Mutating a nanobody against a bacterial acyl carrier protein

The most distinctive residue of this site is the serine of the Asp-Ser-Leu motif, where acyl carrier proteins normally bear their phosphopantetheine arm. The target here is a bacterial member of that family, and the binder is a nanobody. All structures and binding effects below are model predictions, not experimental findings.

Target sequence: MDRNEIFEKVKKVFVEEFELDGNQIKKESHIFEELGLDSLDSVDLIVALEKEFNFKIDRAKDGPVITQIRTIEDILNYIESKKQSL

Starting nanobody: QVQLQESGGGLVQAGGSLRLSCAASGSSLSNYAAGWYRQAPGKQREFVAISGRRVMEYAGSVKGRFTISRDNAKNTVYLQMNSLEPEDTAVYYCNVWEGFIEYWGQGTQVTVSA

Computed backbone of the complex, before any changes:
């Protein structure tokens, strides 16, 4: 699965789970400050990504990486790292 | 910055029940995803349960036996633990997520005797 396919699937998650306008979602978009998610949404987002990409996040192991996620591109980088491990 | 204090742990016989509480101060829990983790002696901390806006998820080993819940009026999240087994013996920690940053409580000991 290439990076453009990952981006389209991530965009789908944001549009469907959080009712966002897909045209406003760019790789550099900030998840909280620009896309309007809040801290209650953080876990809902993680769970939706797990379902879309069919993997499980080990929050105990991946916590440090997850805490640095700020943009859509950070999500793409994280998913690429997990897909290489799967 | 939010501060968390767990309580409700103790010694219980196998098959018994406990309810853990995680009281928050410094911020409202209604604004945060919240969860429970546990750490047995000599093991790494493991996921137990988490609650977000619409999502509630459980580790497979506790599914059907444990229930996470919230009482926003008391600024508290709970873990109801039923059908306890010796393997559930651990220090239980609550955490909250501010964005993706995790804040942790100090933990409460749960000991399940055979």
């Amino acid at each position: 699965m290439d990076r453009n396919e990952i981006f389209e699937k991530v965009k789908k998650v944001f549009v469907e789970e959080f009712e966002l306008d897909g045209n406003q979602i760019k790789k550099e978009s900030h998840i909280f400050e620009e896309l309007g998610l809040d801290s209650l949404d953080s876990v809902d987002l993680i769970v939706a990504l797990e379902k879309e990409f069919n993997f499980k996040i080990d929050r105990a192991k991946d916590g440090p990486v997850i805490t640095q996620i700020r943009t859509i591109e950070d999500i793409l980088n994280y998913i690429e790292s997990k897909k290489q491990s799967l | 910055q939010v501060q968390l204090q767990e309580s409700g742990g103790g010694l219980v016989q196998a098959g018994g029940s406990l309810r853990l509480s995680c009281a928050a101060s410094g911020s409202s829990l209604s604004n945060y995803a919240a969860g429970w983790y546990r750490q047995a002696p000599g093991k790494q901390r493991e996921f137990v349960a988490i609650s977000g806006r619409r999502v509630m998820e459980y580790a497979g080993s506790v599914k059907g036996r444990f229930t996470i819940s919230r009482d926003n009026a008391k600024n508290t999240v709970y873990l109801q633990m039923n059908s306890l087994e010796p393997e559930d013996t651990a220090v239980y920690y609550c955490n909250v997520w501010e964005g993706f940053i995790e804040y942790w409580g100090q933990g409460t000991q749960v000991t399940v005797s055979a």

Numbering runs sequentially along each chain, without an antibody scheme. Residues being replaced are always the binder's, and their contact partners the target's. The serine is target Ser39, at the start of a helix with both acidic and hydrophobic side chains. Each mutant is compared with the parent sequence, the best design up to that point.

The first mutant has arginine in place of Tyr32, which rests on Ser39, and glutamate in place of Gly99, whose backbone hydrogen-bonds to Ser39 and Ser42. The predicted consequence is stronger binding, and this becomes the parent sequence. The old contacts persist, while Glu99 adds packing on target Phe32 and a salt bridge to target Arg70. These additions may explain the gain, though neither mutation is tested alone.

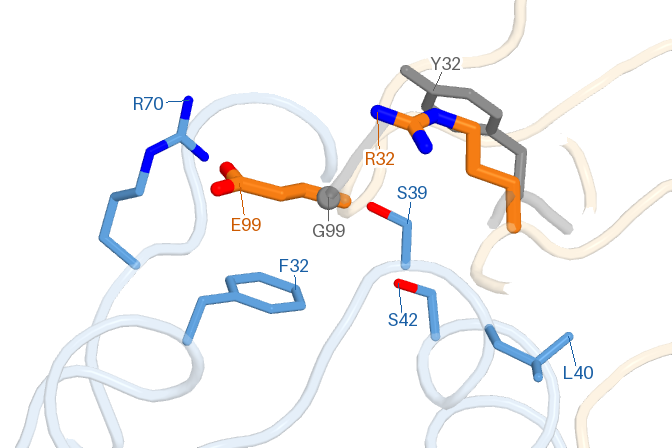
Arginine in place of Tyr32 and glutamate in place of Gly99 near target Phe32, Ser39 and Arg70, with old side chains gray, new ones orange and target residues blue. Only one of the repeated predictions is pictured each time, with dashes for its possible hydrogen bonds; the discussion ignores those that don't recur across predictions.

Next come serine in place of Asn31, a backbone partner of Leu40, serine in place of Trp97 and tryptophan in place of Phe100. In CDR3, Trp97 covers Ser42, Val43, Ile46 and Arg59, and Phe100 nestles among Phe32, Ser42, Leu45, Ile46, Ile66 and Ile69. The modelled complex is less tight than the parent's. Trp100 keeps much of that pocket but misses Leu45, and Ser97 offers only a backbone bond to Ser39. Lost hydrophobic burial is the likely cost.

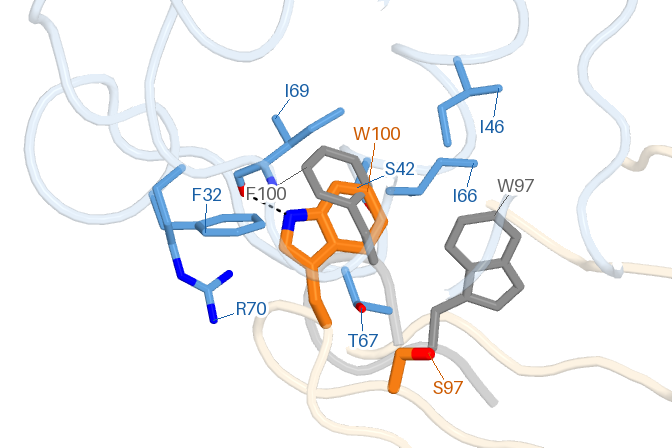
Serine in place of Trp97 and tryptophan in place of Phe100, near target Phe32, Ile46 and Ile66.

Carrying glutamine in place of Glu98, which grazes Ser39, and leucine in place of the pocket residue Phe100, the binder is predicted to attach less firmly. Gln98 has no lasting contact, Leu100 lies against target Arg70 instead, and binder Trp97 leaves Ser42. Leucine may be too small to replace the ring.

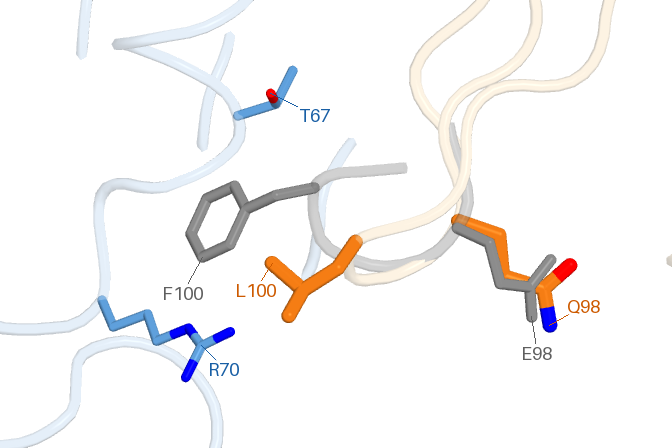
Leucine in place of Phe100 and glutamine in place of Glu98, with target Thr67 and Arg70 and the parent overlaid on the new pose.

Another mutant has leucine in place of Asn31, beside Leu40, and serine in place of Arg54, which forms a salt bridge with Glu17 and a backbone bond to Asp44. What the pair does, in the model, is leave binding about as it was, so the parent stays. The backbone bonds to Leu40 and Asp44 survive, and a new Ser54 hydrogen bond to Asp44 may offset the loss of Glu17.

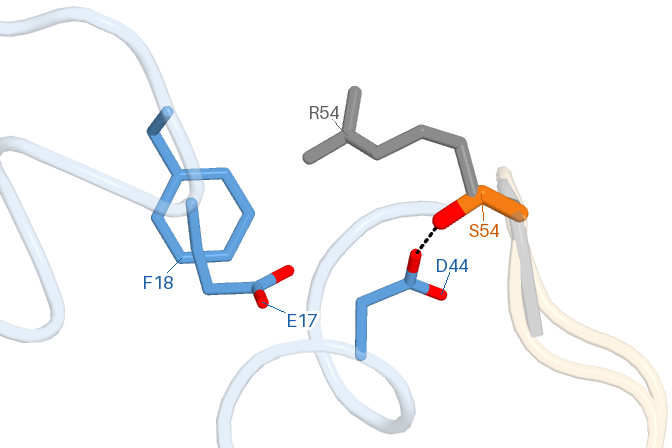
Serine in place of Arg54, near target Glu17, Phe18 and Asp44.

Lysine in place of Asn31 and tyrosine in place of Arg32 alter the contacts with Leu40 and Ser39, alongside leucine in place of Phe100 in the pocket. The expected consequence is weaker binding. Lys31 gains packing on Asp38, but Tyr32 only skims the target and Leu100 again ends up at Arg70. The vacated pocket is a plausible shared cause.

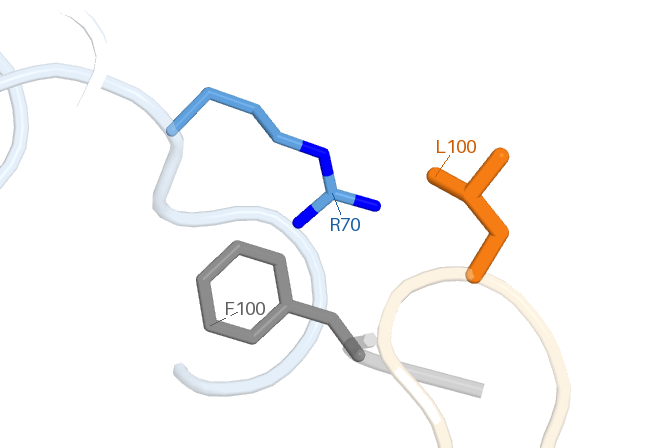
Leucine in place of Phe100 beside target Arg70, with the parent overlaid on the new pose.

The next mutant has methionine in place of Ser30, which brushes Leu40, glutamate in place of Ile101, which touches Thr67, and glutamine in place of Glu102, salt-bridged to Arg59. Its complex is predicted to be tighter, and it becomes the parent sequence. Met30 and Glu101 keep the old contacts, while Gln102 bonds to the Arg59 backbone. Binder Phe100 gains a backbone bond to Thr67 and binder Trp104 meets Ala60, suggesting a better-seated loop.

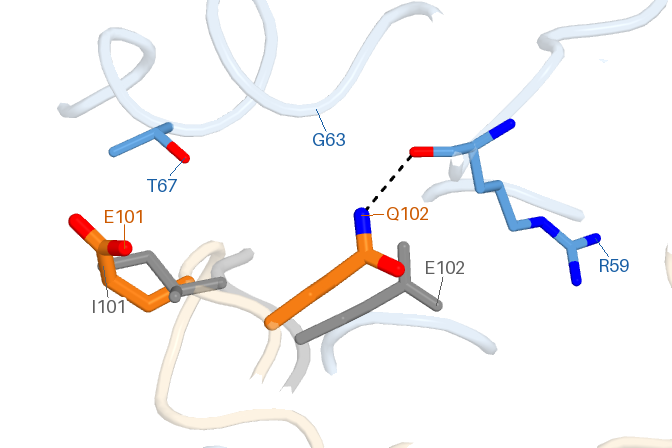
Glutamate in place of Ile101 and glutamine in place of Glu102, near target Arg59, Gly63 and Thr67.

With tyrosine in place of Arg32, on Ser39, and glutamate in place of Gln102, at the Arg59 backbone, the binder is expected to hold less firmly. Tyr32 makes only glancing contact, and Glu102 does not recover its salt bridge. Binder Ala33 and Trp97 both lose Val43, so the fit along the helix probably loosens.

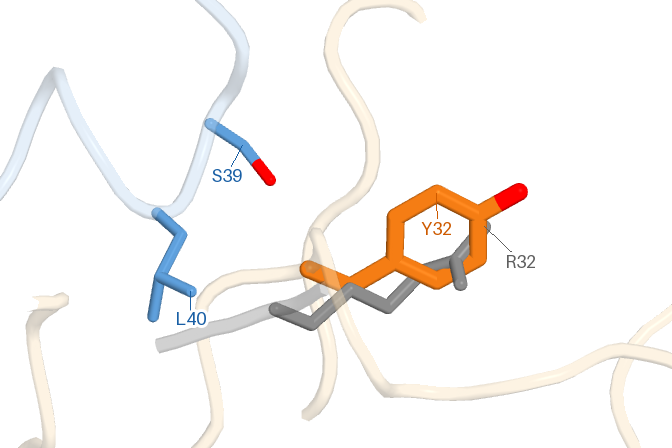
Tyrosine in place of Arg32, beside target Ser39 and Leu40.

Isoleucine in place of Val55, which lies on Asp44 and Val47, comes with histidine in place of Glu98, near Ser39, and glutamate in place of Gln102, at Arg59. What they do is sharply reduce predicted binding. Ile55 keeps the packing but drops a backbone bond to Asp44, Glu102 leaves Arg59, and binder Arg32 and Ala33 lose contacts with Ser39. These shifts do not single out a cause.

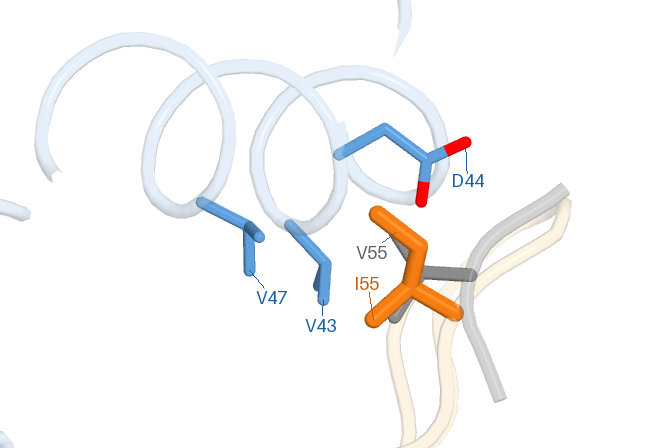
Isoleucine in place of Val55, with target Val43, Asp44 and Val47.

Within CDR2, serine in place of Ile50, which rests on Val43, accompanies isoleucine in place of Val55, on Asp44 and Val47. The computed consequence is stronger binding, making this the parent sequence. Ser50 withdraws to a light touch, Ile55 extends to Val43 and keeps the Asp44 bond, and binder Trp97 reaches Ile66. Shrinking one side chain may make room for the other, so Ile55 seems to depend on its context.

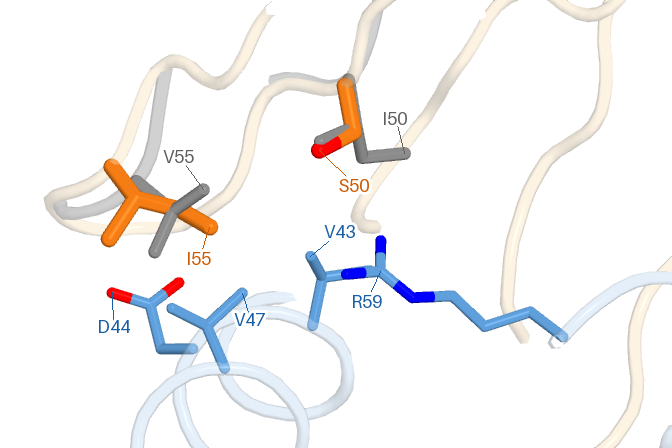
Serine in place of Ile50 and isoleucine in place of Val55, around target Val43, Asp44, Val47 and Arg59.

A CDR3 mutant has histidine in place of Glu98, near Ser39, valine in place of Phe100, in the pocket, and methionine in place of Glu101, now hydrogen-bonded to Thr67. The modelled complex is far less tight. Val100 keeps only its backbone bond to Thr67, and the other two make no stable contact. Valine probably cannot fill the pocket.

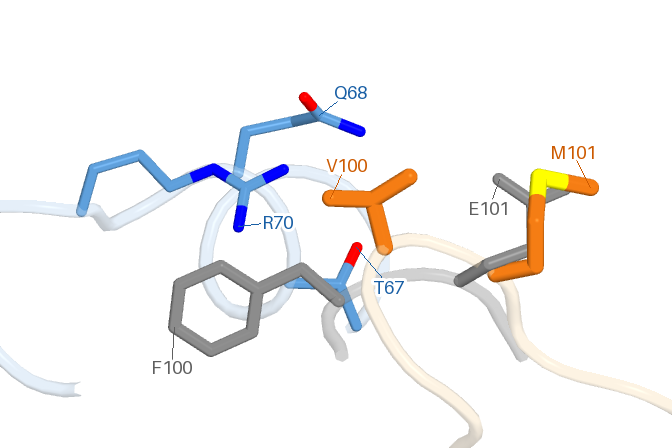
Valine in place of Phe100 and methionine in place of Glu101, near target Thr67, Gln68 and Arg70, with the parent overlaid on the new pose.

Carrying tyrosine in place of Trp97, which spans Ser42, Val43, Ile46, Arg59 and Ile66, and glutamate in place of Gln102, at Arg59, the binder is predicted to attach much less firmly. Both new residues turn to Thr67, and binder Ala33 and Ile55 lose Val43. A smaller aromatic ring may not cover the same surface, though Glu102 could share the blame.

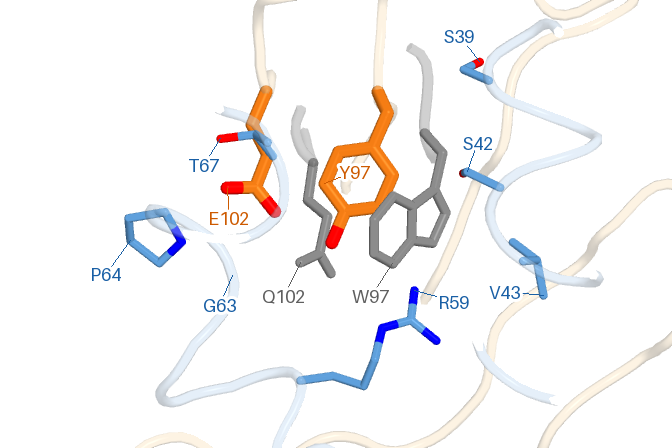
Tyrosine in place of Trp97 and glutamate in place of Gln102, among target Ser39, Val43, Arg59 and Thr67.

Lysine in place of Arg54, bonded to Glu17 and Asp44, is paired with isoleucine in place of Trp97, on that same broad surface. What this does is greatly reduce computed binding. Lys54 preserves both bonds, whereas Ile97 merely skims Ser39, Ser42 and Val43, which points to the missing indole ring.

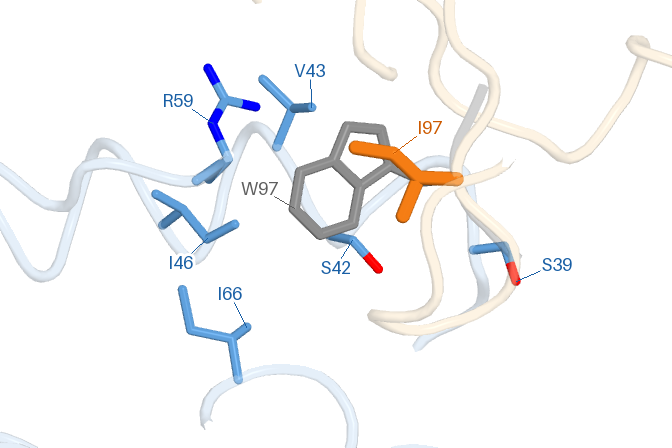
Isoleucine in place of Trp97, with target Ser42, Val43, Ile46, Arg59 and Ile66.

For histidine in place of Arg54, at Glu17 and Asp44, and glycine in place of Phe100, in the pocket, the predicted consequence is much weaker binding. His54 keeps Asp44 but loses Glu17, and Gly100 makes only backbone bonds, to Thr67 and Gln68. Since losing Glu17 was tolerated earlier, the empty pocket is the likelier cause.

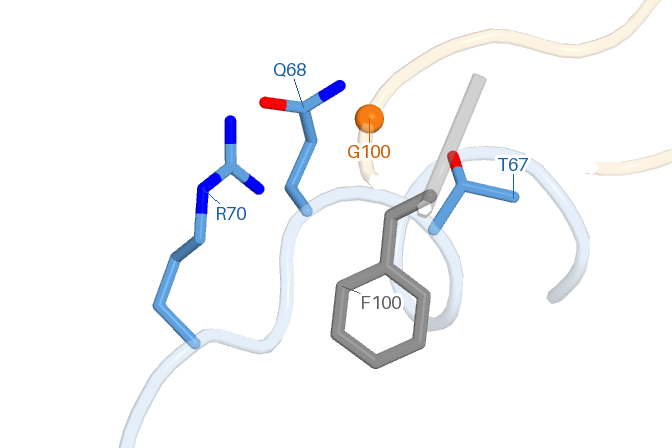
Glycine in place of Phe100 near target Thr67, Gln68 and Arg70, with the parent overlaid on the new pose.

Isoleucine in place of Arg53, which forms salt bridges with Asp38 and Asp41 and packs on Leu40, comes with serine in place of Glu98, near Ser39. This complex is predicted to be far less tight, and its pose is too uncertain to read contacts from. Isoleucine cannot pair with the aspartates, which plausibly removes an anchor.

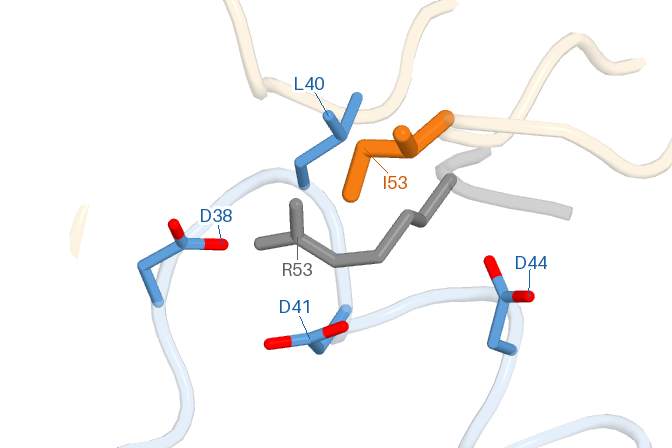
Isoleucine in place of Arg53, overlaid on the parent's pose with target Asp38, Leu40, Asp41 and Asp44.

Another mutant has threonine in place of Ser50, lightly touching Val43 and Arg59, glutamate in place of Gly52, grazing Leu40 and Asp44, and arginine in place of Ile55, on Val43, Asp44 and Val47. So changed, the binder is expected to attach far less firmly, and no reliable pose emerges. Glu52 might crowd and repel Asp44, while Arg55 would bring charge onto the valines.

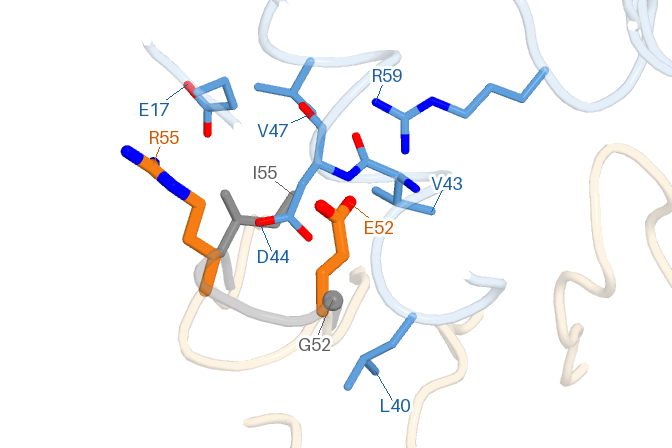
Glutamate in place of Gly52 and arginine in place of Ile55, overlaid on the parent's pose with target Leu40, Val43, Asp44 and Val47.

Valine in place of Ala33, against Ser39 and Val43, joins tyrosine in place of Trp97, over Val43 and Ile46, and isoleucine in place of Glu99, at Phe32, Ser39 and Ser42. What these do is cut predicted binding steeply, with no dependable pose. Branched side chains may crowd the area around Ser39, but the lost tryptophan is also a suspect.

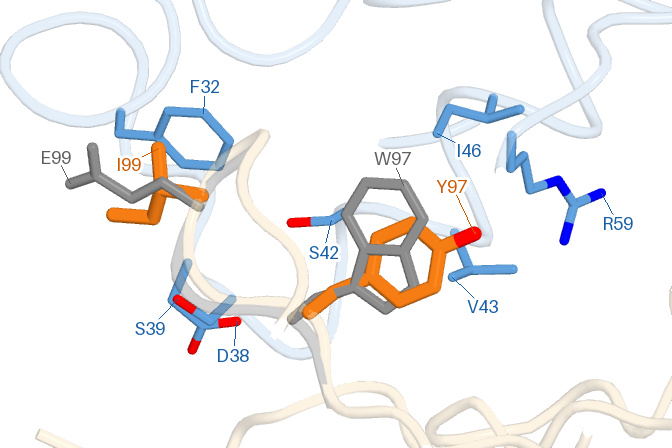
Tyrosine in place of Trp97 and isoleucine in place of Glu99, overlaid on the parent's pose with target Phe32, Ser39, Ser42 and Val43.

The best design overall carries Met30, Arg32, Ser50, Ile55, Glu99, Glu101 and Gln102. It is predicted to bind far better than the start, with a confidently modelled interface.

Final nanobody: QVQLQESGGGLVQAGGSLRLSCAASGSSLMNRAAGWYRQAPGKQREFVASSGRRIMEYAGSVKGRFTISRDNAKNTVYLQMNSLEPEDTAVYYCNVWEEFEQYWGQGTQVTVSA

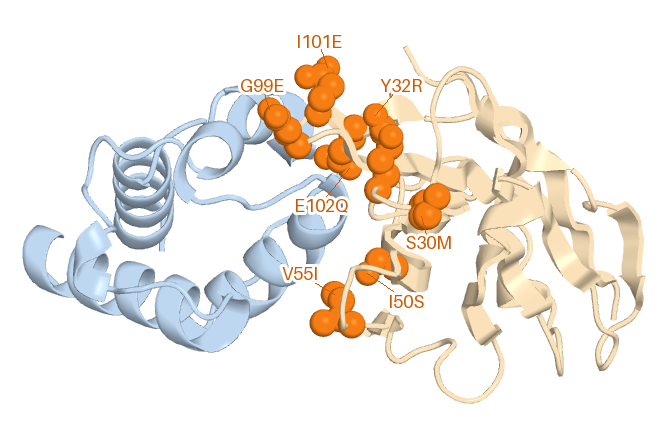
The final complex, with the target pale blue, the binder pale orange and side chains that differ from the start as orange spheres.

The predictions favor large aromatics at the centre of this interface: binder Phe100 in the pocket lined by target Phe32, Leu45, Ile46, Ile66 and Ile69, and binder Trp97 across target Val43, Ile46 and Arg59. Every mutant replacing either fares worse, although always with other mutations present. They also favor binder Arg53 facing target Asp38 and Asp41, and isoleucine at binder position 55 over the target's valines, paired with a small residue at 50. Around target Ser39, the preferred binder residues are Arg32, the compact Ala33 and Glu99, while polar Glu101 and neutral Gln102 suit target Thr67 and the Arg59 backbone. Binder positions 31 and 54, which keep their backbone bonds through substitution, look more permissive. The changes to avoid, on these predictions, are shrinking either aromatic, removing the charge at 53, adding bulky charged residues at 52 and 55, and restoring glutamate at 102.